The target is a PA2169 family four-helix-bundle protein from Neptunomonas phycophila. The site is a largely helical surface with an adjoining loop, where a strip of hydrophobic side chains lies beside several acidic ones.

Target sequence: MSMFGTHDSRLVNDMISVCHDGKAFYKDAAKEVNSPQLSALFTEMADIRASIEKDLQSTVSSMGEEPSESGTLIGKMRKTYTDVMSNLSDETDYRYVAQLEEAEDDALETFKESVEKLEDPLLTSRLSSHVDAIQLTHNRMRDLKHTMKDTRH

Starting minibinder, 90 residues: MKEVLEAIKESEDLIAKTERLIKETDDPEFLRAYKGFLNGFKGMREIFKEIRDIIRREGSIAKYDEREAFSFFRGIKDAFNDVVEKAESQ

Computed backbone of the complex, before any changes:
Amino acid sequence: MSMFGTHDSRLVNDMISVCHDGKAFYKDAAKEVNSPQLSALFTEMADIRASIEKDLQSTVSSMGEEPSESGTLIGKMRKTYTDVMSNLSDETDYRYVAQLEEAEDDALETFKESVEKLEDPLLTSRLSSHVDAIQLTHNRMRDLKHTMKDTRH
Amino acid sequence: MKEVLEAIKESEDLIAKTERLIKETDDPEFLRAYKGFLNGFKGMREIFKEIRDIIRREGSIAKYDEREAFSFFRGIKDAFNDVVEKAESQ
């Protein structure tokens, strides 16, 4: 048994949980937004999160640990909040983009912190590509939010 | 734990109030808003119940920040109260 297994699997499970949050949130947002372009983008983002989640789950299993299959309570609350607030507003699409951008901030922070704290250097090396992938989705949503904010006046 | 049990009770009270407003409201815009709030309060109630169960089982929710959870709930409540106030001023 690797001395890193229990410690590292907990960190990877944290990454799984935020991926699960993002997958669910993007899927629901894709159904709720008015813009077909946003719906297509959010579907793509959900697929990216699903792919990363599945790889991380396989990683935890290969460590002899039980992979997480659930998200976070904060993620559920964010989604519930966004659904309510989007229902009250003519700006449904912007409200989903803004909250998904915040969820991307949370995911990026979790990924960076978890990979930084990993003790197995082979695992660190393998999972760094997922940090890069989340960095890209984060940047995409940040830029989208800013573009949409500028065109609202 | 006390705050979580209070949030569950408050969610139940808000659900009941929202159900009454839905029955009493003719305006389609307010009706749509109240239906959204009803679903939101039901969702929050279930999430707080999960938090309660985690605390009972594990003694704490050290992995989660309770303050952030209450912030989302407060945001919904504030929006609800604003809508009710607008409805009462008409």

At the outset, binder helices 2 and 3 lie against the target segment from T72 to L88. All structures and binding outcomes described here are computational estimates, and none has been measured. Each variant is made from the running best and compared with it, and substitutions always refer to the binder.

The first variant is F37V+F72Y. F37, on helix 2, rests against target V84 and L88, while F72, on helix 3, contacts target M77, R78 and Y81. The modelled interaction gets much stronger, and both substitutions are carried forward. Y72 keeps the phenylalanine's partners and extends to target F25 and Q99, whereas V37 only grazes V84. Binder E29 and R32 gain hydrogen bonds to target S89 and the S86 backbone, respectively. This variant alone cannot divide the credit between its substitutions.

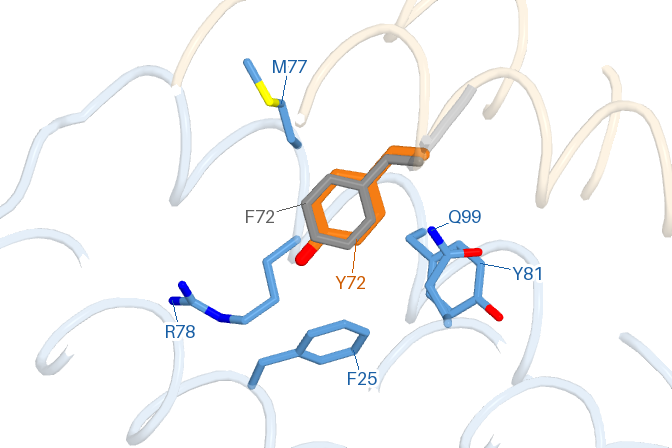
F72Y with target F25, M77, R78, Y81 and Q99, the old binder laid onto the new pose; the old side chain is gray, the new one orange and target residues blue. Dashes in these pictures mark polar contacts in a single prediction; only those that persist from model to model count as bonds in the text.

G40D adds a side chain on helix 2, where glycine lies at the edge of contact with target T80 and V84. The result is a large predicted loss. D40 presses against both residues, and the hydrogen bonds to target S89 and the S86 backbone disappear. A carboxylate is probably costly to bury where the helices approach so closely.

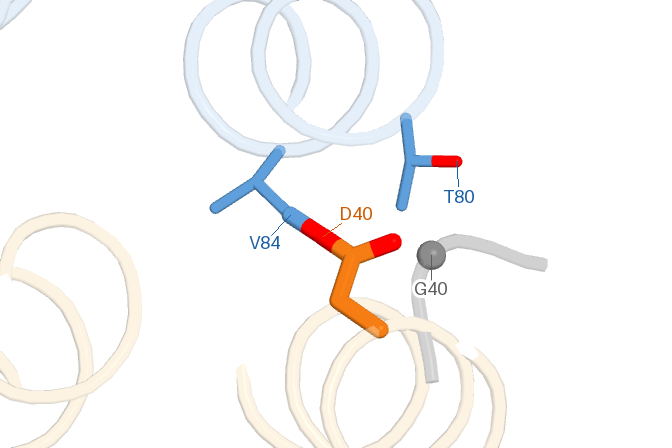
G40D beside target T80 and V84.

E29Y replaces the helix 2 glutamate that touches and hydrogen-bonds to S89 in the target loop. This variant is expected to be a much weaker binder. The tyrosine bonds to target D90 instead, and binder I76 loses contact with target Y81. The loop may accommodate a flexible hydrogen-bond acceptor more readily than a bulky ring.

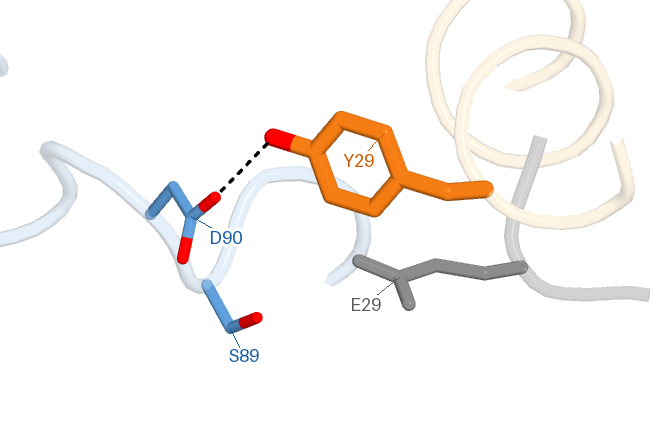
E29Y with target S89 and D90.

On helix 3, Y64P exchanges a tyrosine that lies against target V18 and D106. It underperforms in silico by a wide margin. Proline retains only V18, while binder I47 and I51 lose target L73 and binder I76 loses target Y81. Besides removing aromatic surface, proline restricts the backbone and may disturb how the helix sits.

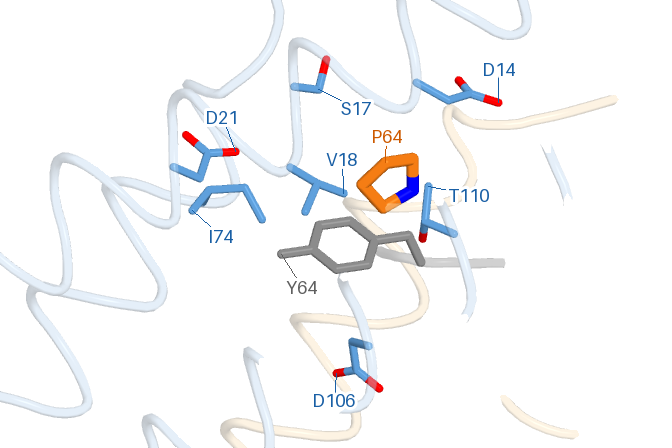
Y64P among target D14, S17, V18, D21, I74, D106 and T110.

R67L+V83I alters two helix 3 positions. R67 forms salt bridges with target D106 and E109 and a hydrogen bond with T110, and V83 lightly brushes target L88. The pair is predicted to destabilize the complex greatly. I83 makes fuller contact with L88, but L67 finds no stable partner. Removing a positive charge from an acidic surface is the likelier cause, although neither substitution is tested alone.

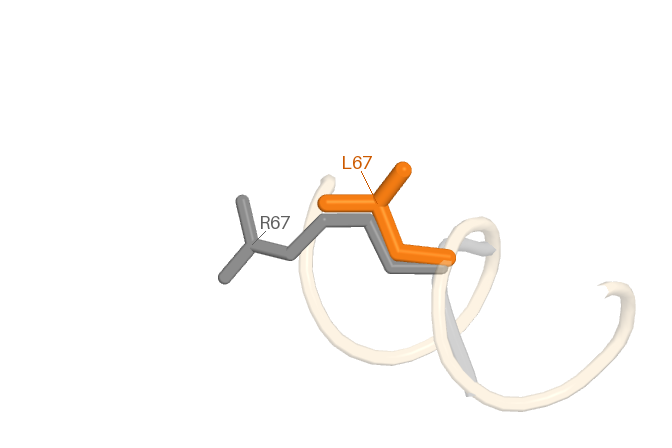
R67L, with the old binder laid onto the new pose and no target residue near enough to draw.

A33H enlarges a helix 2 alanine that only just reaches target N87 and L88. The modelled interaction gets far weaker. H33 settles against L88, but binder E29 loses target S89, and binder R32 bonds to the backbone of target N87 in place of S86. The ring plausibly takes up room needed for a close fit to the loop.

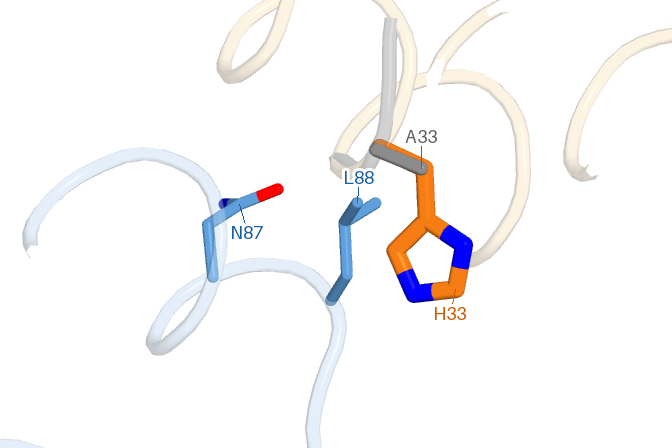
A33H near target N87 and L88, with the old binder overlaid on the new pose.

Y64M+R67A removes both the ring that meets target V18 and D106 and the arginine that engages target D106, E109 and T110. A large predicted loss follows. Neither new residue keeps a steady contact, and binder I47 and I51 part from target L73. The effects cannot be separated, but they agree with earlier variants in suggesting that this stretch of helix 3 is an anchor.

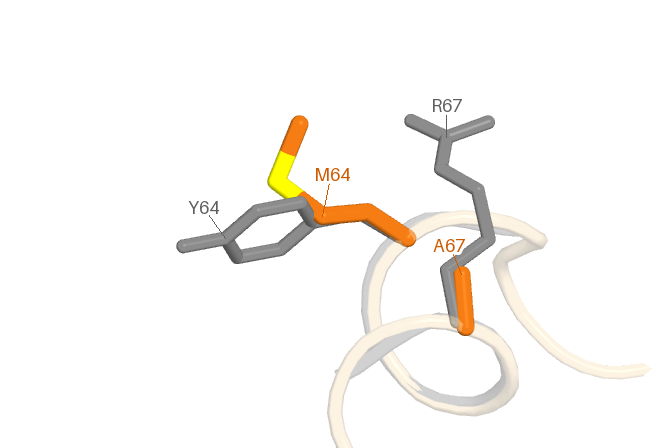
Y64M+R67A, with the old binder superposed on the new pose and no target residue within drawing range.

Y72S shortens the side chain that sits among target F25, M77, R78, Y81 and Q99. The variant falls far short of the running best in silico. Serine makes only glancing contact with M77, Y81 and Q99, and neighbouring binder S71 loses its hydrogen bond to target E102. The space filled by the ring is presumably left largely empty.

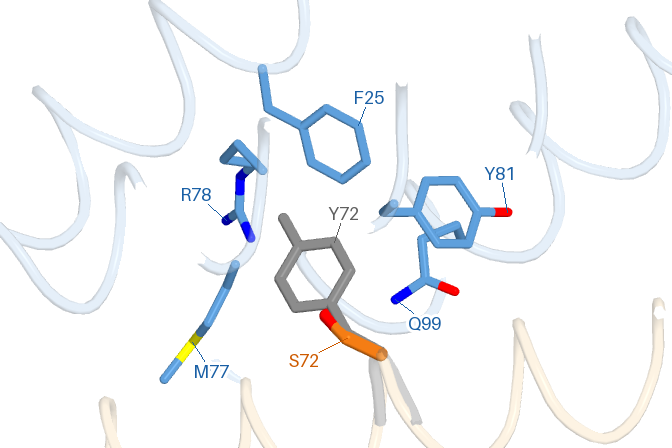
Y72S surrounded by target F25, M77, R78, Y81 and Q99.

M44H changes a helix 2 methionine that leans on target T80. It is predicted to destabilize the complex substantially. H44 touches target M77 and T80 and hydrogen-bonds to the M77 backbone, but the binder shifts and loses its bonds to target S89 and the S86 backbone. A rigid, polar ring may fit here only by displacing the binder, a cost that new contacts need not repay.

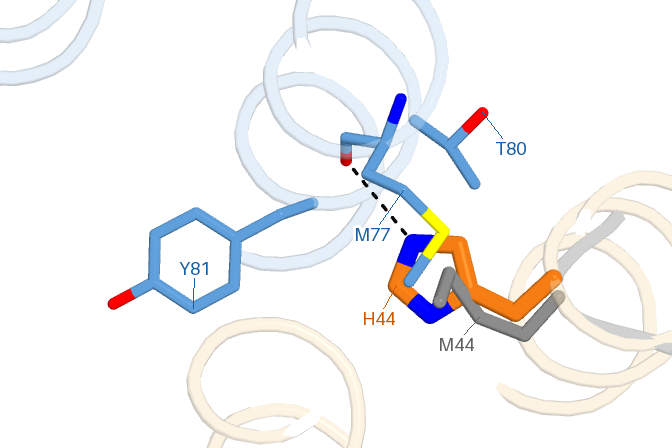
M44H with target M77, T80 and Y81, the old binder laid onto the new pose.

M44T puts a short, branched residue in place of the same methionine next to target T80. The modelled interaction gets stronger, and M44T joins the running best. T44 and binder F48 now both contact target M77, although binder A69 no longer does and binder R32 gives up its bond to the target S86 backbone. The compact side chain probably lets helix 2 settle around M77 without changing the overall pose.

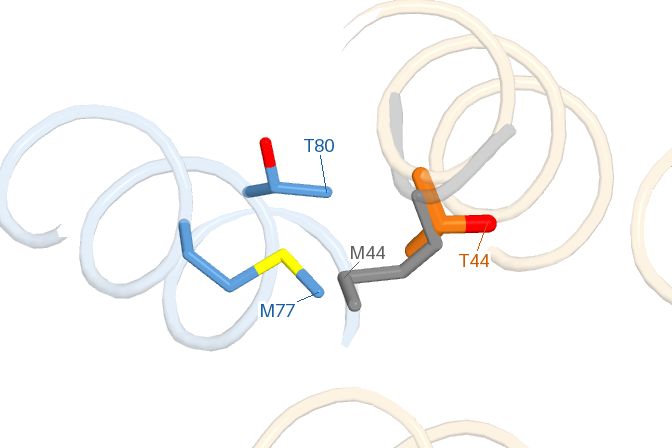
M44T next to target M77 and T80.

Y72F restores the starting residue, removing the hydroxyl from a tyrosine that now contacts target F25, M77, R78 and Y81. The predicted loss is large. Phenylalanine keeps all of these except F25, while binder E29 loses target S89 and binder F48 loses target M77. This reversion isolates a contribution from F72Y. Together with Y72S, it suggests that both the ring and the added reach of its hydroxyl matter.

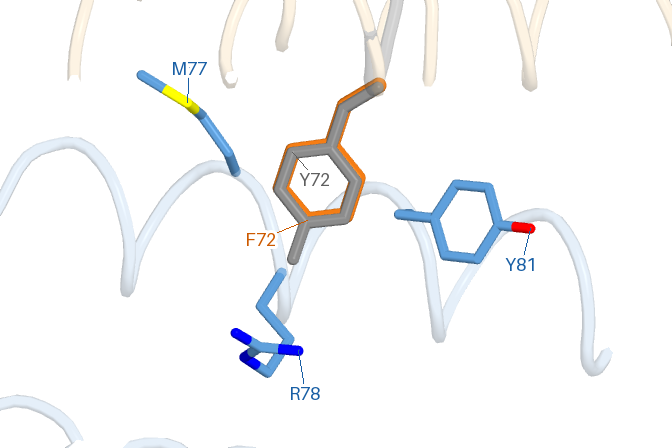
Y72F with target M77, R78 and Y81, the old binder overlaid on the new pose.

V37F likewise restores a starting residue, at a position where valine scarcely meets target V84. The variant is expected to be a far weaker binder. F37 regains target V84 and L88, but binder E29 no longer rests against target S89. Valine therefore also contributes in its own right in this background, perhaps because a smaller side chain lets helix 2 sit better against the loop.

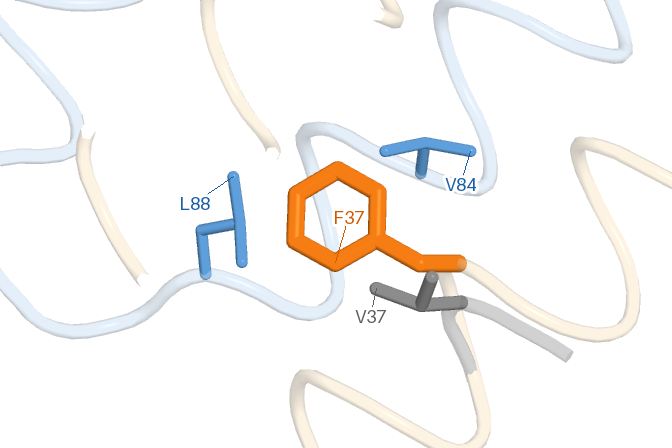
V37F beside target V84 and L88.

T44F places an aromatic ring where threonine contacts target M77. It markedly underperforms in silico. F44 touches both M77 and T80, but the pose moves, separating binder F48 from M77 and binder E29 from target S89. The parallel with histidine suggests that this position has too little room for a rigid ring, polar or not.

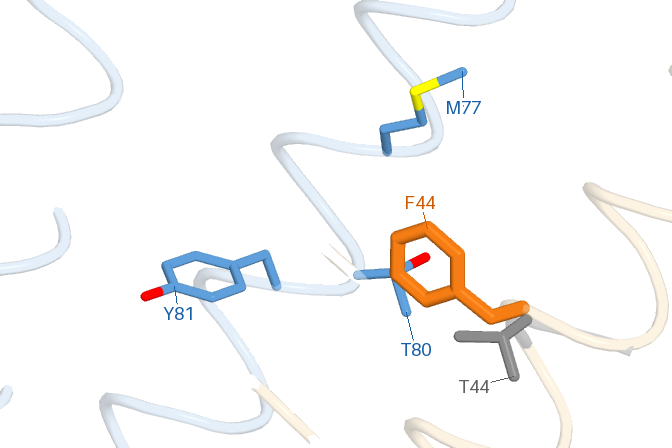
T44F with target M77, T80 and Y81, the old binder superposed on the new pose.

D82R reverses the charge of a helix 3 aspartate that forms a salt bridge with target R95. The modelled interaction gets much weaker. R82 has no lasting partner, and the hydrogen bonds from binder E29 to target S89 and from binder R67 to target T110 are lost. The likely explanation is that an attractive charge pair has become a repulsive one.

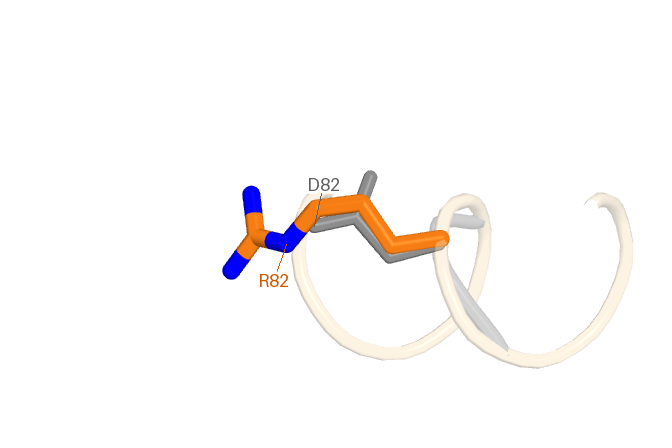
D82R, with the old binder laid onto the new pose and no target residue close enough to show.

A33H is now made in the background containing T44, where the alanine still skims target N87 and L88. Again there is a large predicted loss. H33 contacts L88, but binder E29, Y64 and R67 lose their packing against target S89, packing against target D21 and salt bridge to target E109, respectively. Crowding at the loop appears to affect distant parts of the interface.

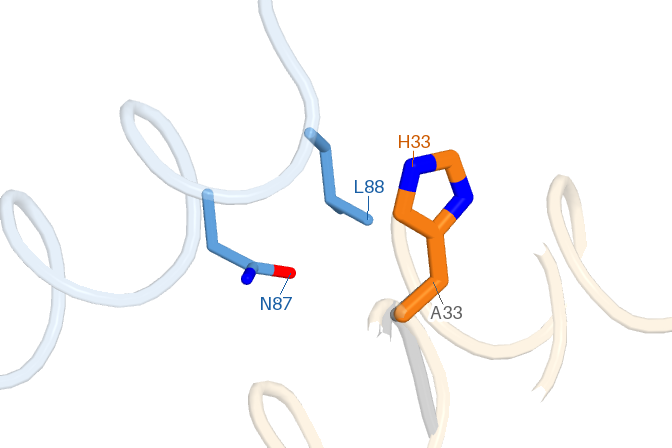
A33H in the T44 background with target N87 and L88, the old binder overlaid on the new pose.

Y64E+D82E substitutes glutamate for both the tyrosine lying on target V18 and D21 and the aspartate paired with target R95. The combination is predicted to destabilize the complex severely. Neither glutamate holds a steady contact, and binder R67 loses its bridge to target E109. E64 may be repelled by its acidic surroundings, and E82 may be the wrong length despite keeping the charge, but their shares of the effect are unknown.

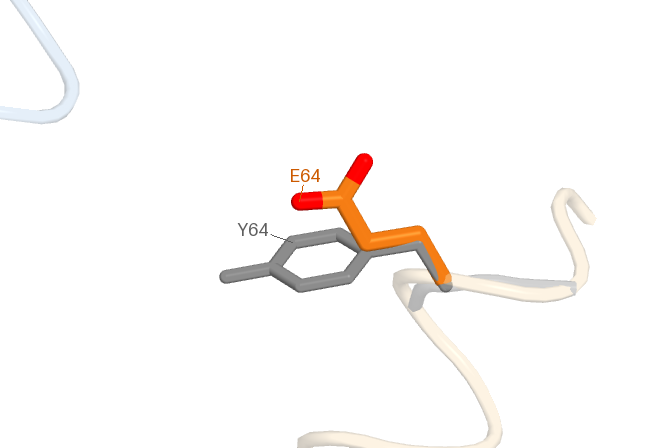
Y64E, with the old binder superposed on the new pose and no target residue near enough to draw.

E68R reverses the charge of a helix 3 glutamate that touches target I74 and lies close to target D106. It outperforms the running best in silico and is retained. R68 keeps I74, adds contacts with target A103 and D106, and forms a salt bridge with D106. Binder Y64 also gains D106, although binder F48 loses target M77 and binder R67 its bond to target T110. Arginine probably turns repulsion into attraction while its aliphatic stem preserves the hydrophobic contact.

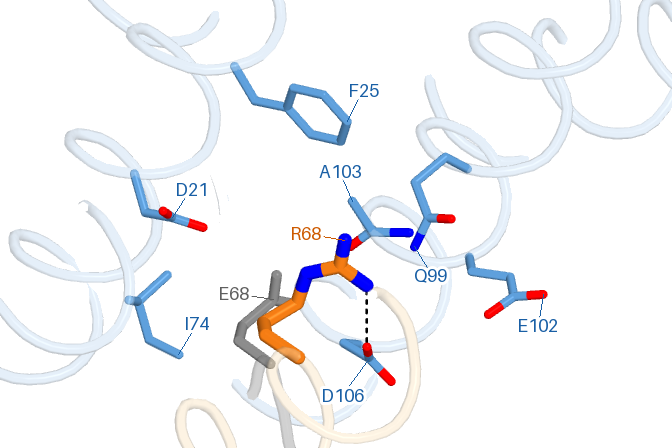
E68R among target D21, F25, I74, Q99, E102, A103 and D106.

The best design overall is F37V+M44T+E68R+F72Y. Its interface is predicted with confidence, and it is expected to be a much stronger binder than the starting design.

Final sequence: MKEVLEAIKESEDLIAKTERLIKETDDPEFLRAYKGVLNGFKGTREIFKEIRDIIRREGSIAKYDERRAFSYFRGIKDAFNDVVEKAESQ

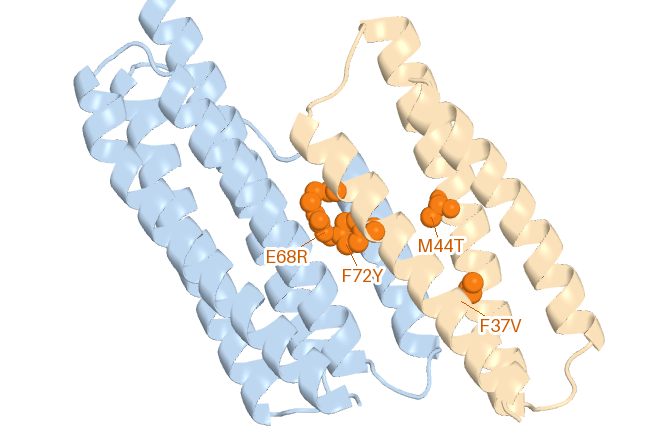
The whole final complex, with the target pale blue, the binder pale orange and side chains that differ from the start as orange spheres.

Against this target, the predictions favor a binder that covers the hydrophobic strip and complements the charges beside it. Binder position 72 calls for tyrosine, which reaches target F25 as well as M77, R78 and Y81. Binder I47, I51 and I76 cover target M77, L73 and V84 in the model, although they are not varied. At the acidic patch around target D106 and E109, the preferred binder residues are R68, Y64 and R67, the evidence for R67 coming only from paired substitutions. At the edges, the predictions favor binder D82 opposite target R95 and binder E29 opposite target S89.

Along helix 2, they favor small side chains: alanine at 33, valine at 37, glycine at 40 and threonine at 44. They disfavor rings at 29, 33, 37 and 44, aspartate at 40, proline at 64, and like charges facing target D106 or R95. A larger side chain that adds local contacts often does so at the expense of the modelled fit elsewhere, particularly at the target loop.